Side-chain changes in a minibinder against a YugN-like protein

The starting design was a helical minibinder of 71 residues, modelled against a YugN-like family protein from Brevibacillus. Its second and third helices, with the loop between them, lay across a surface of target strands and loops. Every structure and every change in binding described here was a computational prediction, unconfirmed by measurement.

Target sequence: MVIKETGIGSKEVLLADLDHIMSELGFVRWAWDYNHATYDCKFDDKNSTYYLRVQANAVEGKLEDPHTLLQLEEPYMGKQVFPHGLDYDAPIPDAVVQAARRKLQVLSDKLQQLADKTGVH

Starting binder sequence: GETIEQYFRREFAELEREFRRRGATEAFLARSRAHFAEWLALMRRQRFPDAGYKEDFLRLAIFLRQEAENQ

The predicted pose of the binder on its target:
Amino acid sequence: MVIKETGIGSKEVLLADLDHIMSELGFVRWAWDYNHATYDCKFDDKNSTYYLRVQANAVEGKLEDPHTLLQLEEPYMGKQVFPHGLDYDAPIPDAVVQAARRKLQVLSDKLQQLADKTGVH
Amino acid sequence: GETIEQYFRREFAELEREFRRRGATEAFLARSRAHFAEWLALMRRQRFPDAGYKEDFLRLAIFLRQEAENQ
């Protein structure tokens, strides 16, 4: 499911800054090429696992350069279907969605604080 | 050009050849194909960015390589 109205989609941020913020928030970065990074955060509920996923795409530069400017997409969530990946259409408990939204609010606030300090929006 | 499904079928075929060269049993290969089919079914049902599906495939490949070592 896409998580709308987070203020995160289309935000620009340097790779090094995003990695630092995401690490503090419990996200793990996975990259599948030089231009795309995937940040995952795990949410367990009873016998099921869900991942909050934030995609970041290089606007200029490459992921091997910490000064690369990234643009974020709208966050989304899926239910883990181990080992096959995520089911993005599976129902997600409201408590899990609200926990994810709280984490995204913290992310949005940190991105805004960084933008106010550096002028990168 | 190559479709996204054709690309991942080619990537899985390469992984399967790796398992055969390392002496994987036909039973293991059949289970691996079943796992790939389940991942492909998820990809086909959903219209999300390719990076998400590629991430899921890479994690599946890691899992299968670990299982191959337990053969």
């Amino acid at each position: 499911m896409v998580i709308k109205e987070t203020g995160i989609g289309s935000k620009e941020v340097l790779l090094a800054d995003l990695d630092h913020i995401m690490s503090e928030l419990g996200f793990v970065r996975w990259a599948w090429d030089y231009n795309h990074a995937t940040y995952d955060c795990k949410f367990d509920d009873k016998n099921s696992t869900y991942y909050l996923r934030v995609q970041a795409n290089a606007v200029e530069g490459k992921l091997e350069d910490p000064h690369t400017l990234l643009q974020l997409e709208e966050p989304y969530m899926g239910k883990q279907v181990f080992p096959h990946g995520l089911d993005y259409d599976a129902p997600i408990p409201d408590a899990v969605v609200q926990a994810a939204r709280r984490k995204l609010q913290v992310l949005s606030d940190k991105l805004q604080q960084l933008a106010d300090k550096t002028g990168v929006h | 050009g190559e479709t996204i499904e054709q690309y991942f079928r080619r990537e899985f075929a390469e992984l399967e050849r790796e398992f055969r060269r390392r002496g994987a049993t036909e039973a293991f290969l059949a289970r691996s194909r079943a796992h790939f089919a389940e991942w492909l079914a998820l990809m086909r049902r959903q219209r999300f960015p390719d990076a998400g599906y590629k991430e899921d495939f890479l994690r599946l490949a890691i899992f299968l390589r670990q299982e191959a070592e337990n053969q």

The binder's second helix ran past target His84 and Asp87, and the following loop rested on target Tyr88. The third helix crossed target Trp30 and Trp32, met the charged Arg53 and Asp40, and reached Phe82 and Pro83. Each candidate carried one binder mutation and was compared with its parent, the best design up to that point.

Mutant F48M preserved the predicted binding to the target. Phe48, in the binder's loop, lay against target Val2, Tyr76 and Tyr88, and methionine touched the same residues. A flexible nonpolar chain could apparently stand in for the ring, which suggested that aromatic character counted for little here. The parent was kept.

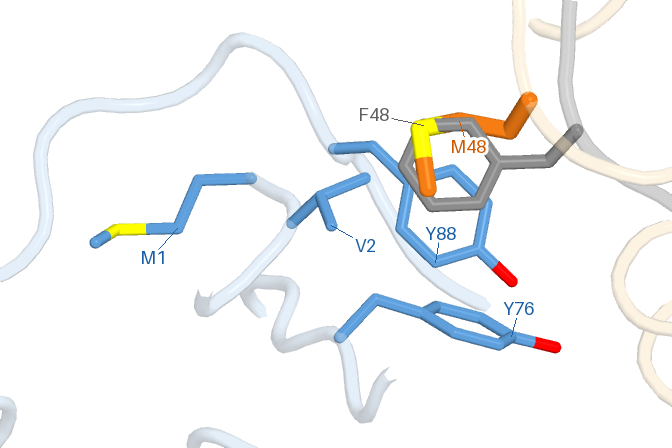
F48M is shown with the old side chain in gray, the new one in orange, and target Met1, Val2, Tyr76 and Tyr88 in blue. Dashes in these pictures mark polar contacts in a single prediction; the text follows the consensus of the predictions, so the two can differ.

L42Y, applied to the parent, yielded a far looser predicted binder. Leu42, on the binder's second helix, had nestled against target His84 and Asp87. The tyrosine version could not be placed reliably on the target, so its contacts were unknown. One plausible reading was that the long, rigid ring did not fit the space leucine occupied. The mutation was dropped.

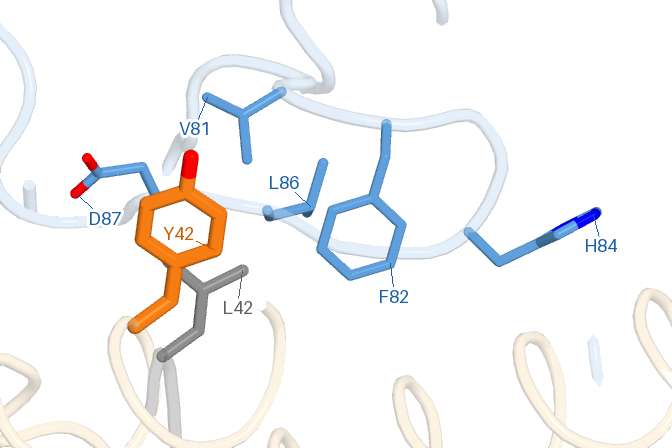
L42Y is shown with target Val81, Phe82, His84, Leu86 and Asp87.

With E38K introduced, the computed affinity held steady. Glutamate and lysine at this second-helix position both leaned on target His84. Since reversing the charge made little difference, the contact probably owed little to electrostatics. The binder kept Glu38.

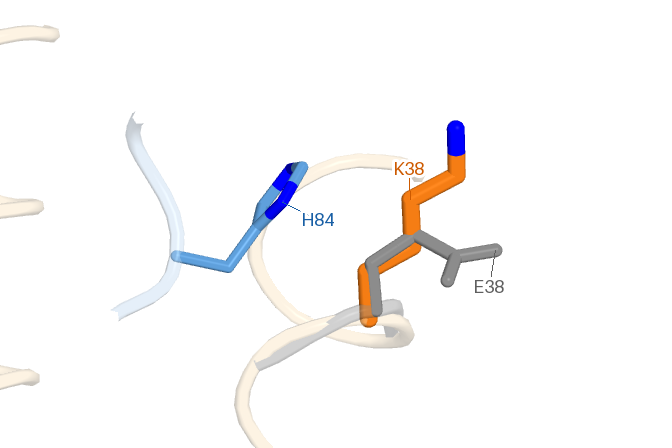
E38K is shown beside target His84.

Mutant E55V greatly enhanced the predicted binding. Glu55, on the binder's third helix, had touched target Trp30 and Arg53 while holding its negative charge close to that of target Asp40. Valine kept the contact with Trp30 and added one with target Thr38. The gain likely came from removing the repulsion and setting a compact nonpolar group against the tryptophan, evidently outweighing a lost hydrogen bond from binder Gln46 to the backbone of target Tyr88. This candidate became the parent.

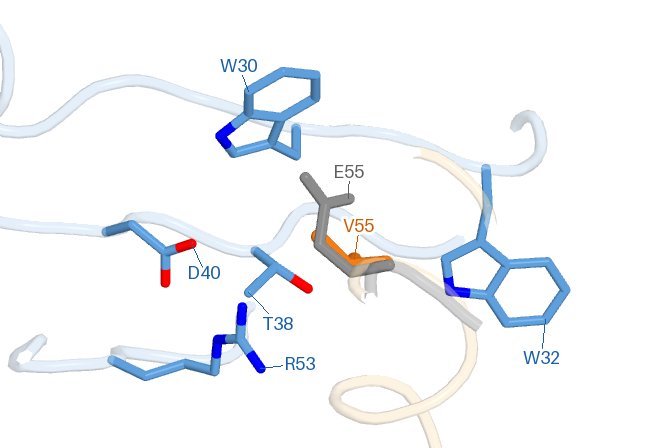
E55V is shown among target Trp30, Trp32, Thr38, Asp40 and Arg53.

D56L yielded a binder expected to hold the target far more loosely. Asp56, on the binder's third helix, had formed a salt bridge with target Arg53, touched Gly85 and hydrogen-bonded to the backbone of Leu86. Leucine is similarly branched but can make neither polar interaction, which probably explained the loss, although the mutant gave no trustworthy complex to inspect. The aspartate stayed.

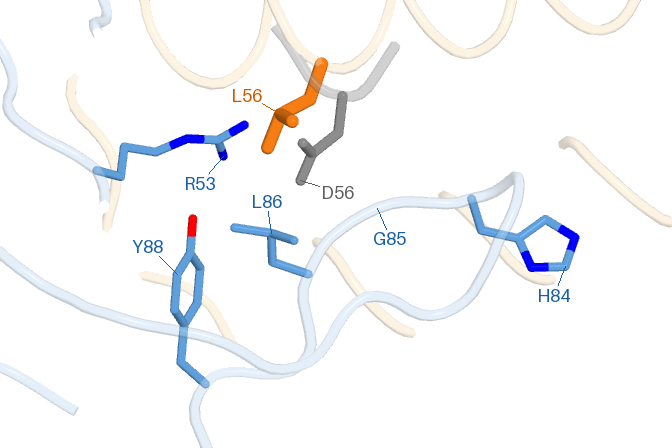
D56L is laid onto the parent's pose, with target Arg53, His84, Gly85, Leu86 and Tyr88.

With E38H in place, the modelled affinity stayed about level. Histidine rested on target His84 as glutamate had. Elsewhere, binder Arg45 gained a salt bridge to target Asp89, while binder Phe48 lost contact with target Tyr76 and Tyr88. These shifts brought no net advantage, and the parent was unchanged.

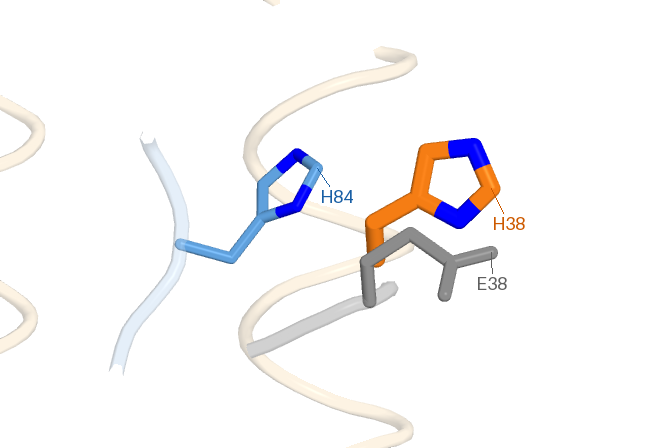
E38H is shown next to target His84.

Mutant F48G improved the computed binding. Removing the ring gave up the loop residue's packing against target Val2, Tyr76 and Tyr88, leaving a glycine that only grazed Tyr88. However, the backbone of binder Gly52 gained hydrogen bonds to both target tyrosines, and binder Gln46 recovered its bond to the Tyr88 backbone. Binder His35 and Leu42, meanwhile, lost their contacts with target His84. Because bulky methionine had made no difference, glycine's small size or backbone freedom may have let the neighbouring residues settle more favorably. F48G was carried forward with E55V.

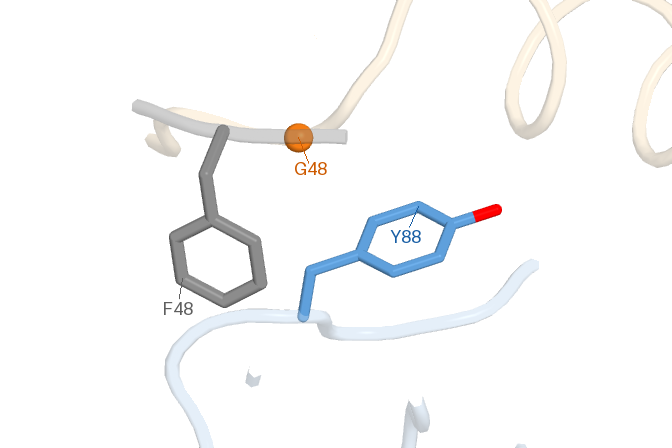
F48G is shown near target Tyr88, with the old binder laid onto the new pose.

G52A, applied to this parent, gave a far weaker predicted binder. Gly52, early in the binder's third helix, had hydrogen-bonded through its backbone to target Arg53, Tyr76 and Tyr88. Alanine kept the bond to Arg53 but merely pressed against the tyrosines, and binder Pro49, Val55 and Asp56 each lost some packing. Even a methyl group seemed enough to hold the helix away from a close-fitting surface. Glycine was retained.

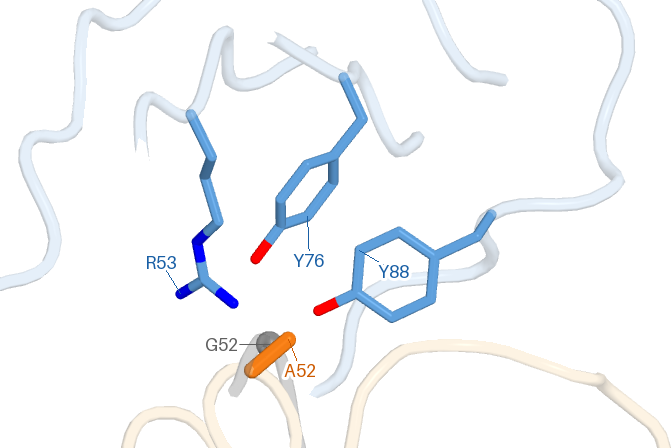
G52A is shown with target Arg53, Tyr76 and Tyr88.

With K54L introduced, the expected affinity fell sharply. Lys54, on the binder's third helix, had lain against target Trp32, whereas leucine found no lasting contact with the target. Lysine's long chain can stretch along an indole ring, and its positive charge can interact with the ring face. Leucine, though more hydrophobic, presumably lacked the reach or the charge, and it was not adopted.

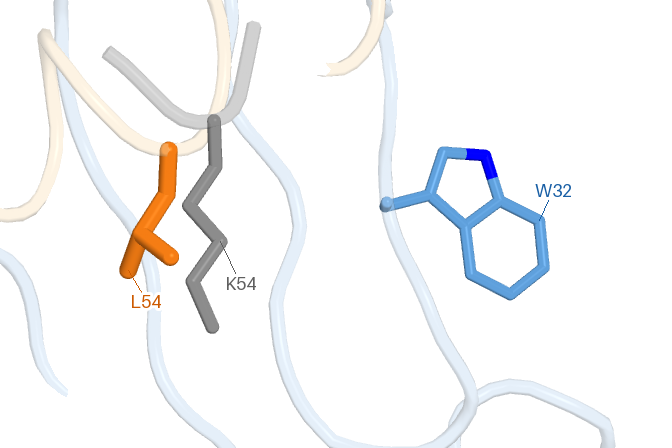
K54L is shown beside target Trp32.

Mutant L58Q diminished the predicted binding. Binder Leu58, a helical turn further along, also lay on target Trp32. Glutamine kept that contact and added a hydrogen bond to the backbone of target Ala31, but binder Asp56 lost packing with target Gly85 and Leu86, as did binder Phe63 with target Pro83. The new bond may not have repaid these losses and the cost of taking an amide out of water. Leucine stayed.

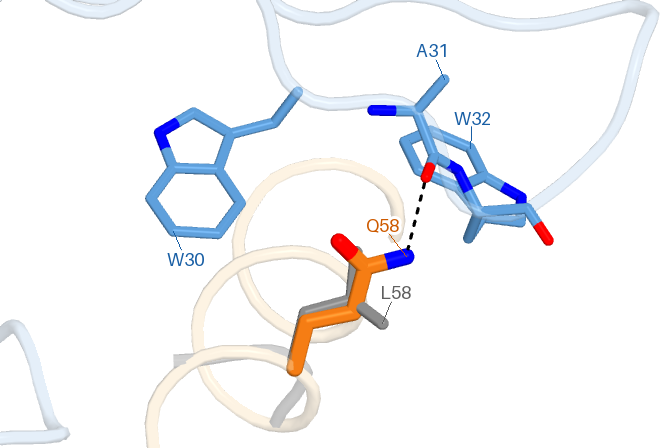
L58Q is shown with target Trp30, Ala31 and Trp32.

Q46I yielded a binder computed to be about equivalent to the parent. Gln46, in the binder's loop, had hydrogen-bonded to the backbone of target Leu86 and Tyr88 and touched Asp87 and Tyr88. Isoleucine simply rested against target Asp87 and Asp89. The hydrogen bonds were evidently replaceable, perhaps because water could satisfy the same groups about as well. The parent remained in place.

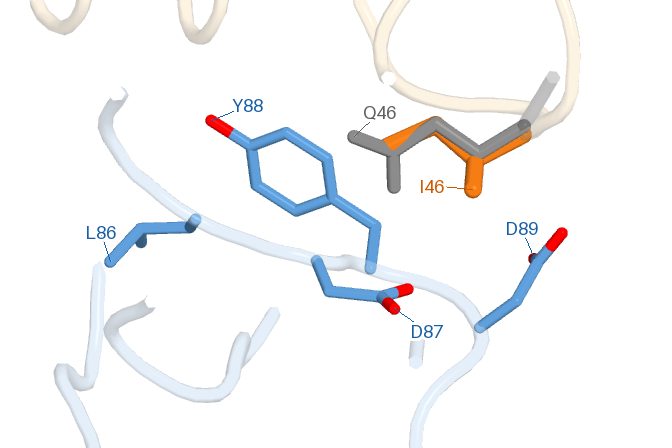
Q46I is shown with target Leu86, Asp87, Tyr88 and Asp89.

With G52S introduced, the modelled affinity dropped steeply. Serine retained the backbone bond to target Arg53, hydrogen-bonded to Tyr76 and touched both Tyr76 and Tyr88. The bond to target Tyr88 disappeared, however, and binder Pro49, Asp56 and Leu58 lost packing. A small polar side chain had now fared as poorly as a small nonpolar one, pointing to a lack of room. The binder kept Gly52.

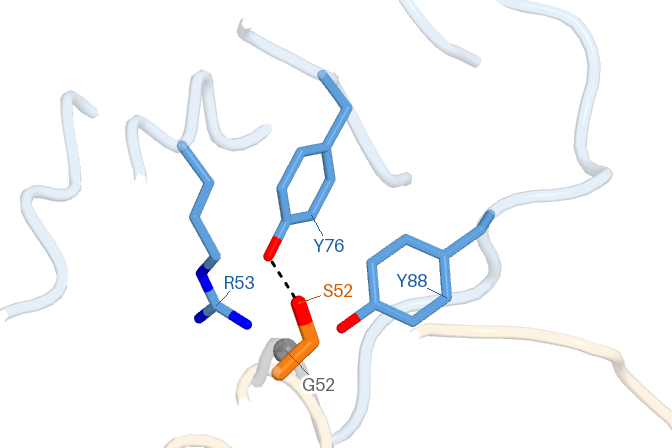
G52S is shown among target Arg53, Tyr76 and Tyr88.

Mutant A51M weakened the computed binding. Ala51, near the start of the binder's third helix, sat against target Trp32 and Gln55. Methionine kept those contacts and reached target His36, but neighbouring binder Gly52 lost its backbone bond to target Tyr76. The larger side chain may have disturbed the close fit next door, and the mutation was set aside.

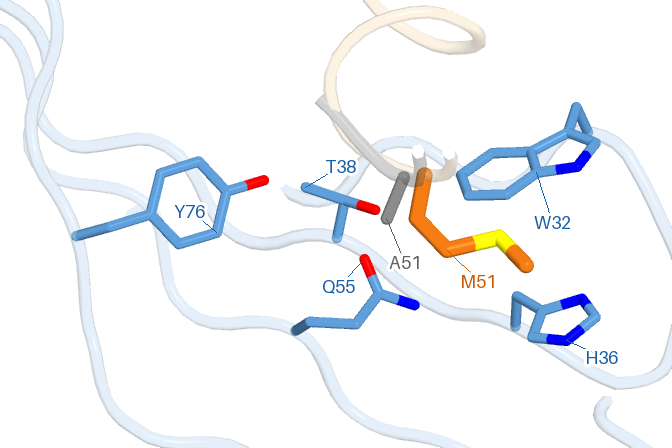
A51M is shown with target Trp32, His36, Thr38, Gln55 and Tyr76.

E38I produced a binder predicted to match the parent. In this parent, binder Glu38 had no consistent contact with the target. Isoleucine touched target His84, binder His35 regained its packing and hydrogen bond there, and binder Leu60 met target Pro83. The added contacts brought no clear benefit, in keeping with the indifference of this position to lysine and histidine. The mutation was not kept.

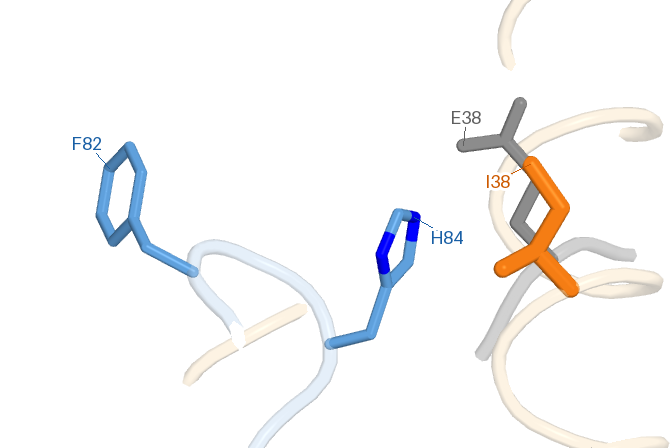
E38I is shown near target Phe82 and His84.

With F63W introduced, the expected affinity was essentially unchanged. Phe63, late in the binder's third helix, lay against target Pro83 and His84, and tryptophan extended the contact to Phe82. This edge of the site appeared to accept a larger ring without rewarding it, and phenylalanine stayed.

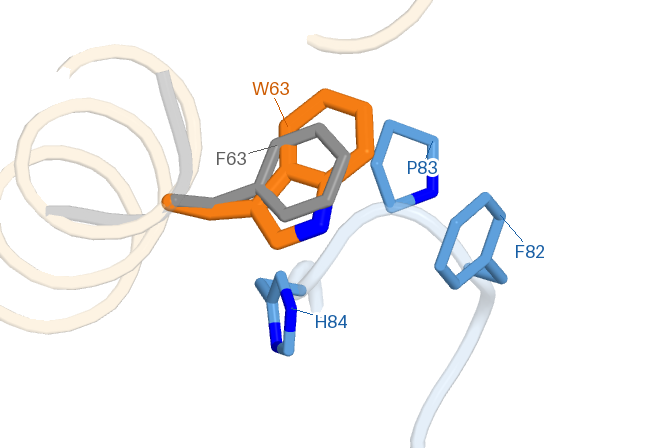
F63W is shown with target Phe82, Pro83 and His84.

Mutant D56L, now made in the parent carrying F48G, greatly reduced the predicted binding again. Here binder Asp56 had paired with target Arg53, touched Gly85 and Leu86, and hydrogen-bonded to Tyr88. Once more the leucine version had no dependable placement and was discarded. The same result with either version of the loop strengthened the inference that this site needed a polar, negatively charged partner.

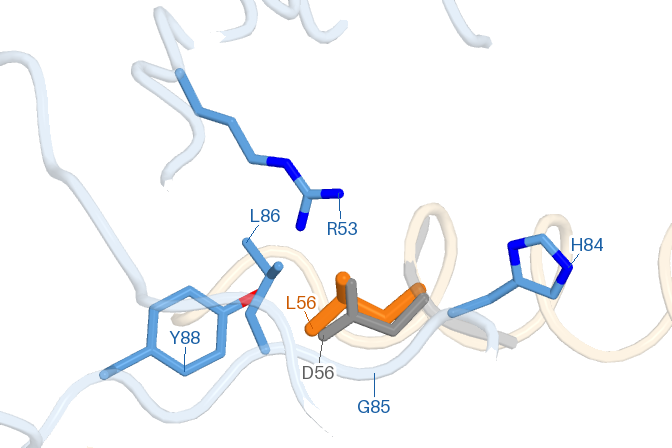
D56L is overlaid on the parent's pose, beside target Arg53, His84, Gly85, Leu86 and Tyr88.

W39F, applied to the parent, yielded a tighter predicted binder. Direct contacts did little to explain this, since Trp39 on the binder's second helix only brushed target Gly85, and phenylalanine only brushed His84. Nearby, binder His35 regained its hydrogen bond and packing with target His84, and binder Leu42 touched that residue again. The smaller ring may have let the helix seat better, although binder Gly52 lost its bond to target Tyr88 and binder Asp56 its packing with target Leu86. This candidate became the parent.

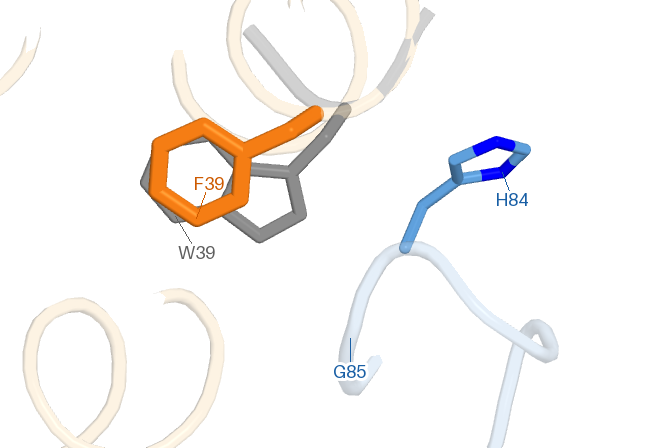
W39F is shown beside target His84 and Gly85.

With P49Y introduced, the computed affinity held level. Pro49, in the binder's loop, rested on target Tyr76 and Tyr88. Tyrosine did likewise and added a hydrogen bond to the backbone of target Met1. Chain ends are often mobile, which might explain why that bond seemed worth little. Proline was retained.

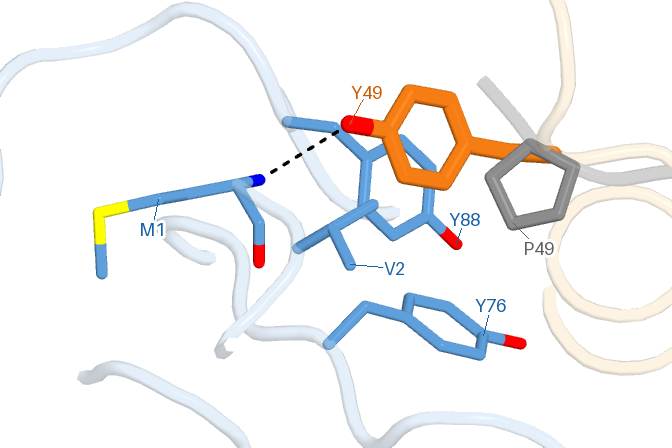
P49Y is shown with target Met1, Val2, Tyr76 and Tyr88.

Mutant I62L left the predicted binding about the same. Ile62, on the binder's third helix, lay against target Trp30. Leucine scarcely reached that ring, but binder Leu58 came into contact with it, possibly making up the difference. The parent was kept.

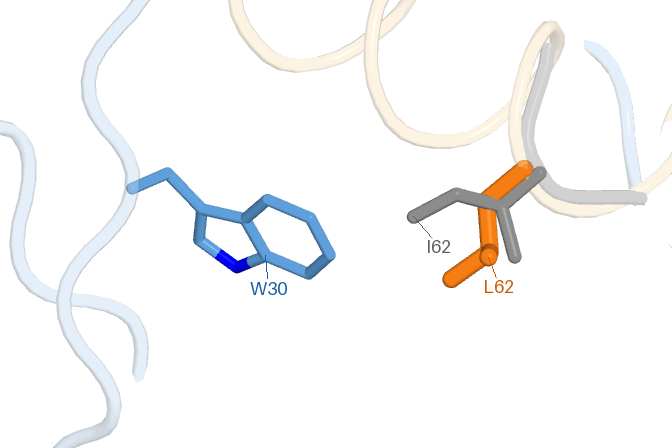
I62L is shown next to target Trp30.

The best design in the series combined W39F, F48G and E55V. It was predicted to bind far better than the starting design, and its interface was modelled with confidence.

Final binder sequence: GETIEQYFRREFAELEREFRRRGATEAFLARSRAHFAEFLALMRRQRGPDAGYKVDFLRLAIFLRQEAENQ

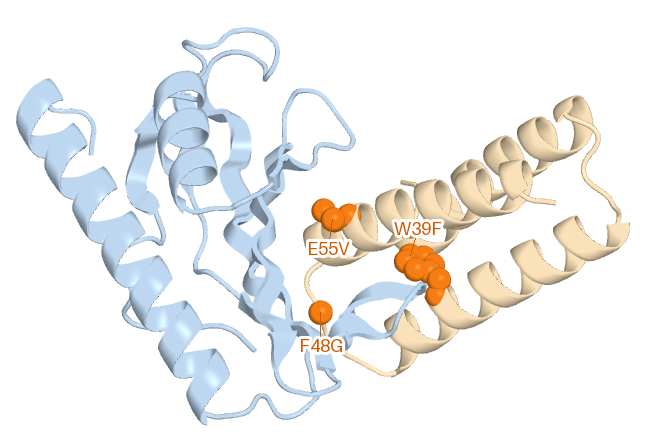
The whole final complex is shown with the target in pale blue, the binder in pale orange, and the side chains that differ from the start as orange spheres.

For this target, the predictions favored an interface carried largely by the binder's third helix. They preferred glycine at position 52, with its backbone close to target Arg53 and Tyr76, a small alanine at 51, and aspartate at 56 to pair with target Arg53. Against target Trp30 and Trp32, they favored nonpolar valine at binder position 55, flanked on the Trp32 side by a long lysine at 54 and leucine at 58. Binder Arg59 formed a salt bridge with target Asp40, but it was never varied, so its worth remained unknown.

Elsewhere on the binder, the predictions leaned toward less bulk, with phenylalanine over tryptophan at 39, leucine over tyrosine at 42, and glycine at 48. Positions 38, 46, 49, 62 and 63 tolerated the replacements tried. By the same predictions, the things to avoid were a negative charge at binder position 55 beside target Asp40, even a small side chain at 52, added bulk at 42 or 51, a polar amide at 58, and leucine in place of the charged residues at 54 and 56.